Side-chain replacements in a nanobody against a Rap1a domain protein

The target is a Rap1a immunity protein domain-containing protein from Sphingomonadaceae.

Target sequence: MTRNWWTALFAAAALAPTGALAQDETPSDMQGLALLTSCRAGESGCGAYLQGIVDMMIAQQSVCNPPRYNRHRLRTAYVRWAEVNTYFHDKHMMAGAERAMSETWPCPSNSPR

Starting nanobody, numbered sequentially along the chain: QVQLQESGGGLVQPGGSLRLSCAASGFKFYRYEMYWVRQAPEKGLEWVSTIFPIFTISYYKDSVKGRFTVSRDNAKNTLYLQMNSLKPEDAAQYYCARRKPGGDGIDYRGQGTQVTVSS

Co-folded model of the target and the binder:
């Protein structure tokens, strides 16, 4: 059974030459689905990545009361969130990670200030 | 008090360019995911672009990809939309909007700025 071979070649070529200049095109290994796959498998890179995201968000005061030094809780929160938020699967993995953390540990001050 | 004020709209011919600005005040702008949305006559509100606050990753409606660029200057509390290669279907009232914390949707938007594209 032969897939549409000529279409596959054009798709591969389109991915290779334009990624560096196009901010909207994310390689598949940097997409949310790749992060979710890593996190489902329990790979240590998942916890490390999510800890880095959360550390930056703590420094920017963008999350409130996240777990300190508990990568398992970060991984669990991300997987639960990402399973239902499939829009982010083909976006850069940072976008879903940022939203998952801020939605799981939101800051209580929603006032205009 | 949260305020968002758009500017930079106007009349332009097809193929032209405009740069919209949105001045934000009354909140810590650097913490918020921001949207550009638009509304054409007799149509509903349409999402155009998103920009994330910390890592500034941006997303676009398919019909504007490659033509529109969203950006932000957190030091100036300002959101921008550079619109190139404008088409008649881009004519609308453009709003900058703040994402509702802890959920989906918008909790504040400005008055909007009108973009008119006519031959």
């Amino acid at each position: 059974m032969t897939r549409n071979w000529w279409t596959a070649l054009f798709a591969a070529a389109a991915l290779a030459p334009t990624g560096a200049l196009a901010q909207d095109e994310t390689p598949s290994d940097m997409q949310g689905l790749a992060l979710l796959t890593s996190c489902r498998a329990g790979e240590s890179g998942c916890g490390a990545y999510l800890q880095g995201i959360v550390d930056m968000m703590i420094a920017q005061q963008s999350v409130c009361n996240p777990p300190r030094y508990n990568r398992h809780r970060l991984r669990t929160a991300y997987v639960r969130w990402a399973e239902v938020n499939t829009y982010f699967h083909d976006k850069h993995m940072m976008a879903g990670a940022e939203r998952a953390m801020s939605e799981t540990w939101p800051c209580p001050s929603n006032s205009p200030r | 008090q949260v305020q968002l004020q758009e500017s930079g709209g106007g009349l332009v011919q097809p193929g032209g360019s405009l740069r919209l600005s949105c001045a934000a005040s009354g909140f810590k702008f650097y913490r918020y995911e921001m949207y550009w949305v638009r509304q054409a006559p007799e149509k509903g509100l349409e999402w155009v672009s998103t920009i994330f606050p910390i890592f500034t990753i941006s997303y676009y409606k398919d019909s504007v990809k490659g033509r529109f660029t969203v950006s932000r200057d957190n030091a100036k509390n300002t959101l921008y939309l550079q619109m190139n290669s404008l088409k008649p279907e881009d004519a609308a009232q453009y709003y900058c909007a703040r994402r509702k914390p802890g959920g989906d949707g918008i909790d504040y938007r400005g008055q909007g700025t009108q973009v008119t594209v006519s031959s």

All structures and binding outcomes here are computed predictions, not measurements.

Problem: If you try P to T at position 53 in the binder, what do you anticipate?

Solution: Essentially no change in predicted binding. P53, in CDR2, rests against target E98. Threonine hydrogen-bonds to that glutamate, but the binder shifts, bringing its E33 near the same negative charge and taking its I57 off target A95. These effects may cancel, and P53 stays.

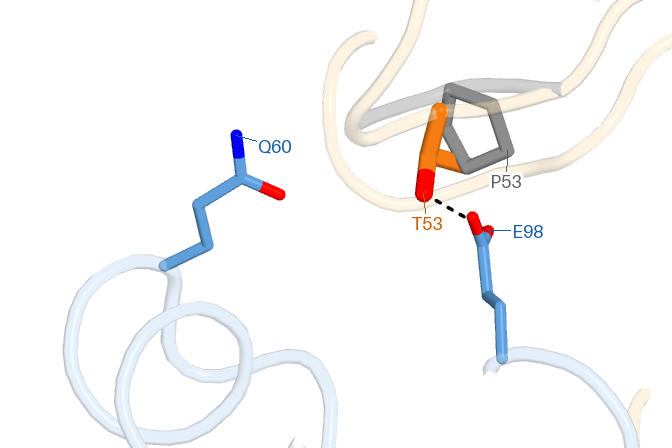
P to T at position 53, with the old side chain gray, the new one orange, and target Q60 and E98 blue. Each close-up shows one of several predicted models, with close polar atoms joined by dashes; the discussion ignores those that don't recur across predictions.

Problem: Is the mutant with R to D at binder position 99 expected to keep, gain or lose binding?

Solution: It is likely to lose binding. The binder's R99, in CDR3, lies against the target's own R99 despite their like charges, and forms a salt bridge with target E103. The mutant cannot be placed reliably, but aspartate would presumably repel E103.

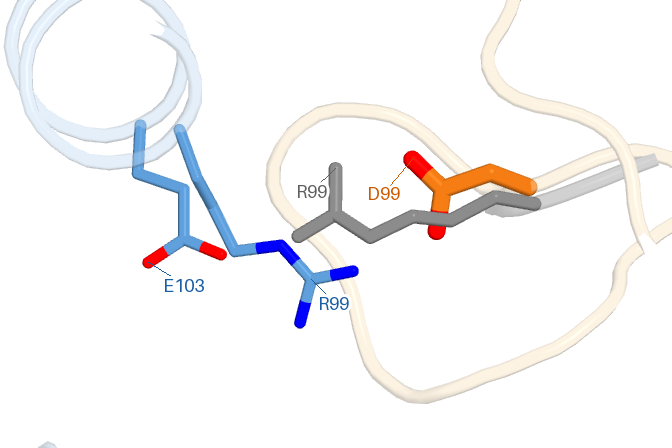
R to D at position 99, overlaid on the earlier pose beside target R99 and E103.

Problem: What is your call on F to Y at position 52: keep, cut or indifferent?

Solution: Cut; predicted binding worsens. F52 in CDR2 nestles against target F88, A95 and E98. No dependable arrangement emerges with tyrosine, whose added hydroxyl may fit poorly in this largely nonpolar spot.

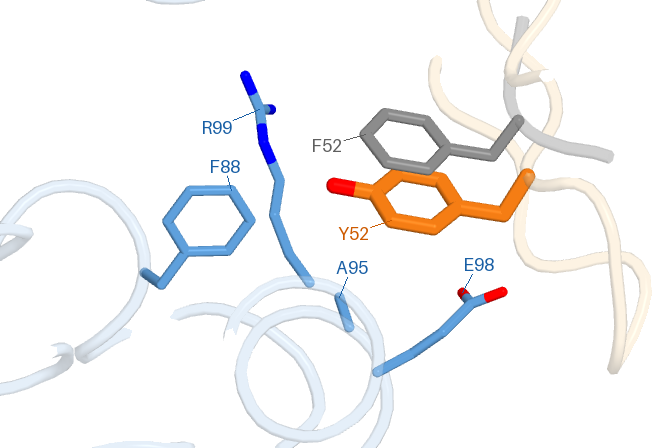
F to Y at position 52, with target F88, A95, E98 and R99.

Problem: What is the likely effect of E to R at position 33?

Solution: A predicted loss of binding. E33 in CDR1 makes a salt bridge with target R99. The mutant's placement is uncertain, but reversing the charge probably turns attraction into repulsion.

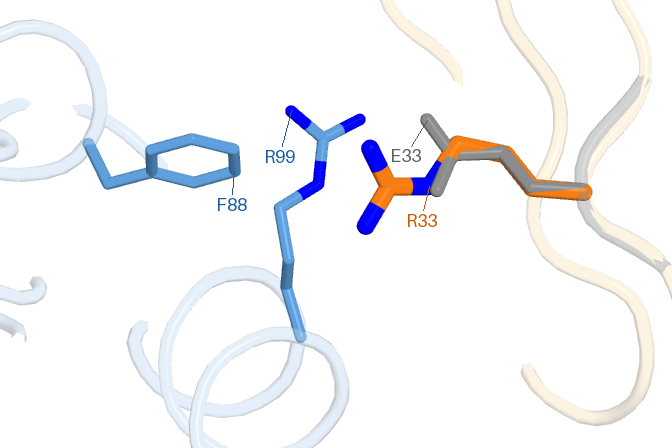
E to R at position 33, overlaid on the earlier pose beside target F88 and R99.

Problem: Is binding lost with R to G at binder position 99?

Solution: Yes, modelled binding declines, and no convincing complex forms. Glycine brings no repelling charge, which suggests that losing arginine's packing and its bridge to target E103 is costly in itself.

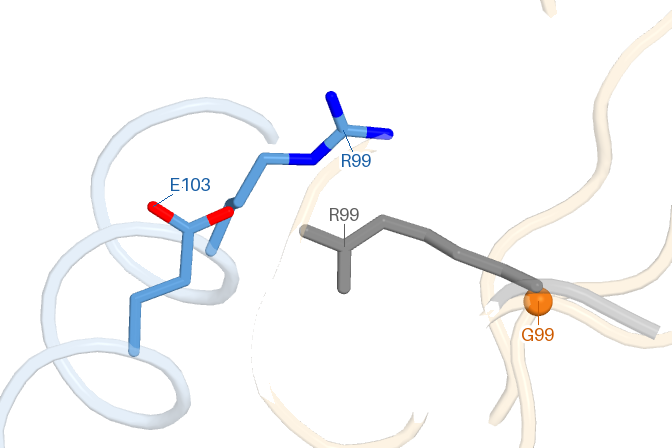
R to G at position 99, overlaid on the earlier pose beside target R99 and E103.

Problem: How does I to D at position 54 affect affinity?

Solution: Predicted affinity decreases. I54 in CDR2 sits against target Q60, S62 and E98. The new contacts are unresolved, but aspartate would give up hydrophobic surface and put one acid beside another.

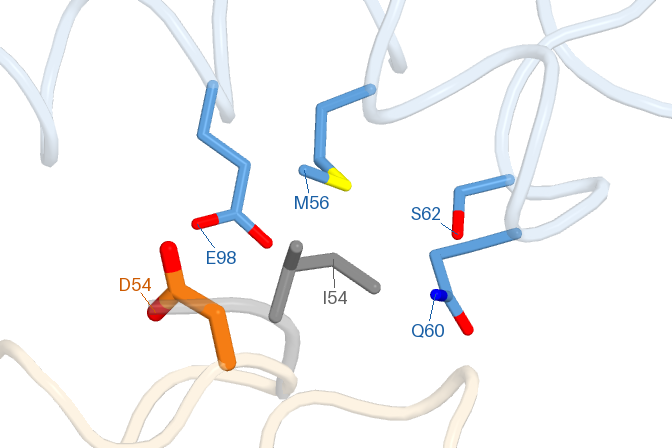
I to D at position 54, overlaid on the earlier pose beside target M56, Q60, S62 and E98.

Problem: If you try I to V at position 54, what do you anticipate?

Solution: An improvement in predicted binding. Valine keeps target Q60 and E98, exchanges S62 for M57, and hydrogen-bonds through its backbone to E98. The smaller, still hydrophobic side chain may let the loop settle more snugly as the binder shifts. V54 enters the working design.

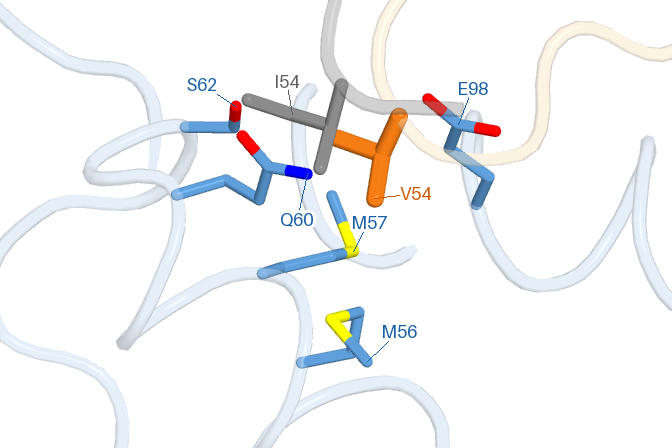
I to V at position 54, with target M56, M57, Q60, S62 and E98.

Problem: Should we expect F to W at position 55 to keep, gain or lose binding?

Solution: It is predicted to lose a great deal. F55 in CDR2 touches target I53, M56, M94 and E98, and its backbone hydrogen-bonds to E98. Tryptophan yields no trustworthy structure of the complex; its larger ring may overfill this mostly hydrophobic patch.

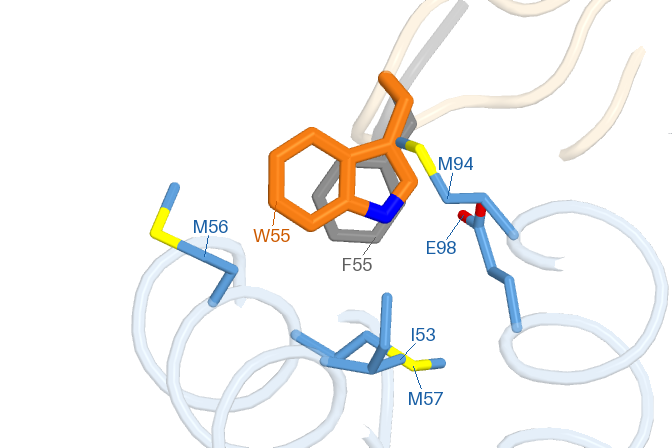
F to W at position 55, with target I53, M56, M57, M94 and E98.

Problem: Keep, cut or indifferent: R to V at binder position 99?

Solution: Cut; computed binding worsens, leaving the binder's position in doubt. Valine offers some packing surface, but it is short and cannot replace arginine's salt bridge to target E103.

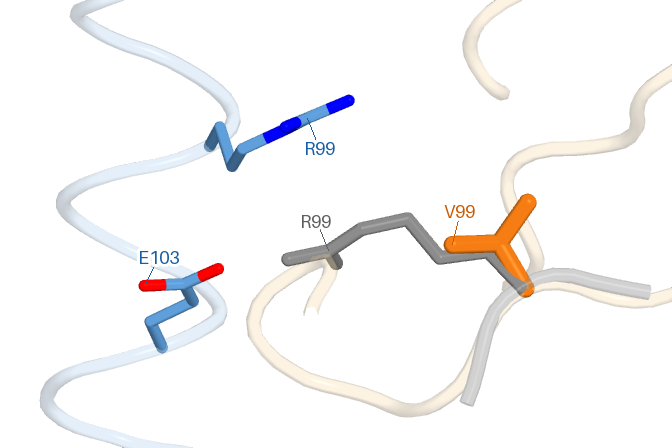
R to V at position 99, overlaid on the earlier pose beside target R99 and E103.

Problem: What is the likely effect of F to L at position 27?

Solution: No real change in predicted binding. F27 in CDR1 only grazes target R113, and leucine makes no lasting contact. As the binder shifts, its Y30 meets target Q60 and its K65 leaves target Q23. Position 27 seems peripheral, and the working design retains phenylalanine.

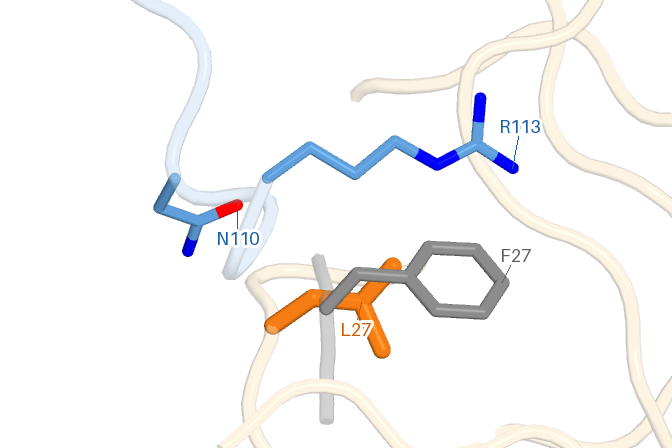
F to L at position 27, with target N110 and R113.

Problem: Is binding lost with E to R at position 33, now that the binder carries V54?

Solution: Yes, predicted binding falls sharply, with no reliable fit to the target. In the working design E33 still pairs with target R99, so the same charge conflict probably applies.

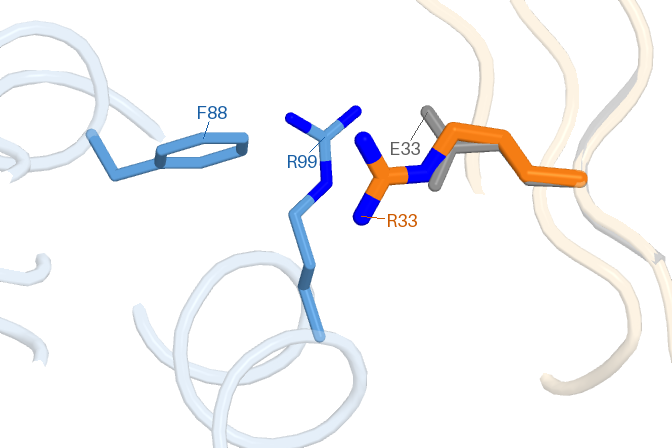
E to R at position 33, overlaid on the working design's pose beside target F88 and R99.

Problem: How does R to M at binder position 99 affect affinity?

Solution: Computed affinity drops steeply, and the mutant's contacts are uncertain. Methionine is long and flexible like arginine but uncharged. Taken with the other replacements here, this points to the bridge to target E103 mattering more than length alone.

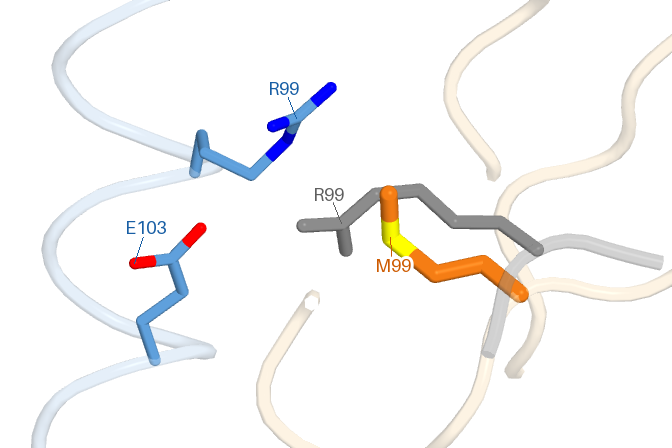
R to M at position 99, with target R99 and E103.

Problem: If you try G to Y at position 105, what do you anticipate?

Solution: A large improvement in predicted binding. Neither residue at this CDR3 position touches the target consistently. The binder shifts and its F52 loses a contact with target R99, which does not explain the gain. Tyrosine might steady a loop that glycine leaves flexible, but that is conjecture. Y105 joins V54 in the working design.

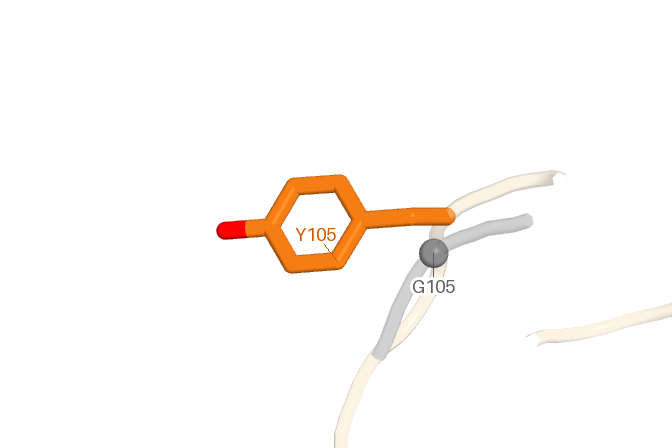
G to Y at position 105, with no target residue near enough to draw.

Problem: Is the mutant with F to E at position 52 expected to keep, gain or lose binding?

Solution: It is expected to lose heavily, and it finds no settled binding mode. Glutamate removes the ring lying against target F88 and A95, and would probably bring a negative charge next to target E98.

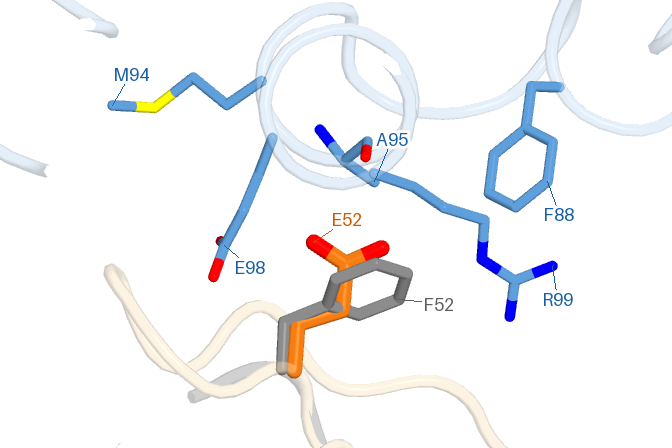
F to E at position 52, overlaid on the earlier pose beside target F88, M94, A95, E98 and R99.

Problem: What is your call on P to K at position 53: keep, cut or indifferent?

Solution: Cut; predicted binding is far worse. Proline's packing against target E98 gives way to hydrogen bonds with target E98, S102 and the backbone of S62. Meanwhile the binder moves, its F52 meeting target R99 and its E33 nearing target E98. That repulsion and the loss of proline's rigidity may contribute, but the threonine mutant tolerates both, so the contacts leave the size of this loss unexplained.

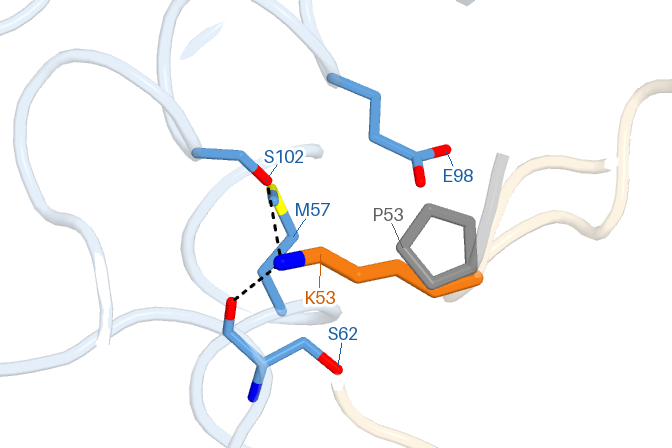
P to K at position 53, with target M57, S62, E98 and S102.

Problem: What is the likely effect of R to Y at position 31?

Solution: Little change in modelled binding. R31 in CDR1 hydrogen-bonds to the backbone of target Q61 and touches target C107. In a shifted pose, tyrosine leans on target S62 and C107 and bonds to the C107 backbone instead. The trade looks even, and R31 stays.

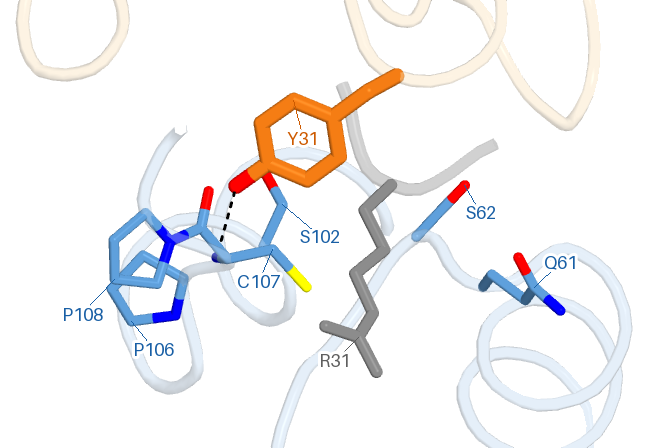
R to Y at position 31, with target Q61, S62, S102, P106, C107 and P108.

Problem: Is binding lost with Y to R at position 30?

Solution: No, binding is predicted to improve. Y30 in CDR1 simply rests against target Q61, whereas arginine hydrogen-bonds to Q61 and to the backbone of R113, the target's last residue. With the accompanying shift, binder K28 touches R113 and binder R31 bonds to its backbone. A long hydrogen-bond donor seems to help this loop engage the target's tail, and R30 is carried forward.

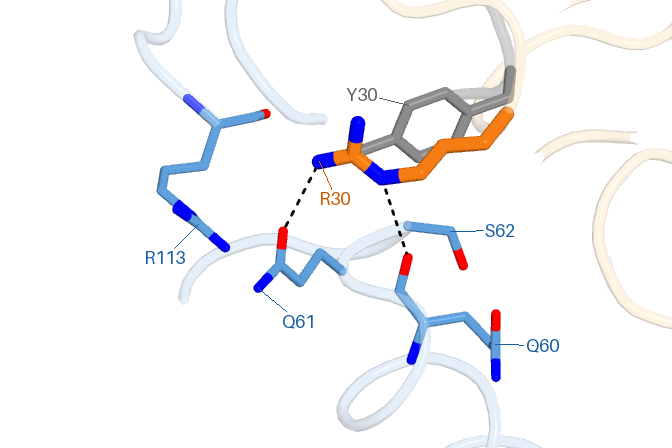
Y to R at position 30, with target Q60, Q61, S62 and R113.

The best design overall combines I to V at position 54, G to Y at position 105 and Y to R at position 30. It is predicted to bind far better than the start, through a confidently modelled interface.

Final sequence: QVQLQESGGGLVQPGGSLRLSCAASGFKFRRYEMYWVRQAPEKGLEWVSTIFPVFTISYYKDSVKGRFTVSRDNAKNTLYLQMNSLKPEDAAQYYCARRKPGGDYIDYRGQGTQVTVSS

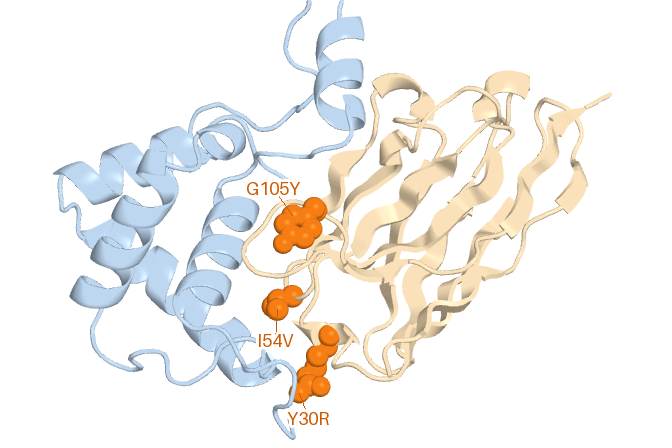
The final complex, with the target pale blue, the binder pale orange, and side chains that differ from the start as orange spheres.

What, then, does this target want? In the binder's CDR2, the predictions favor hydrophobic side chains of closely matched size: F52 against target F88 and A95, F55 against target I53, M56 and M94, and a compact V54, with backbone hydrogen bonds to target E98. Beside these they favor complementary charges, with binder E33 facing target R99 and binder R99 facing target E103. They also prefer arginine at binder position 30, donating hydrogen bonds to target Q61 and R113, and tyrosine at 105, although it has no steady partner on the target.

The predictions argue against acids at binder positions 52 and 54, bulkier aromatics at 52 and 55, lysine at 53, charge reversal at 33, and giving up the arginine at 99. Binder positions 27 and 31 appear more forgiving, on the evidence of one replacement each.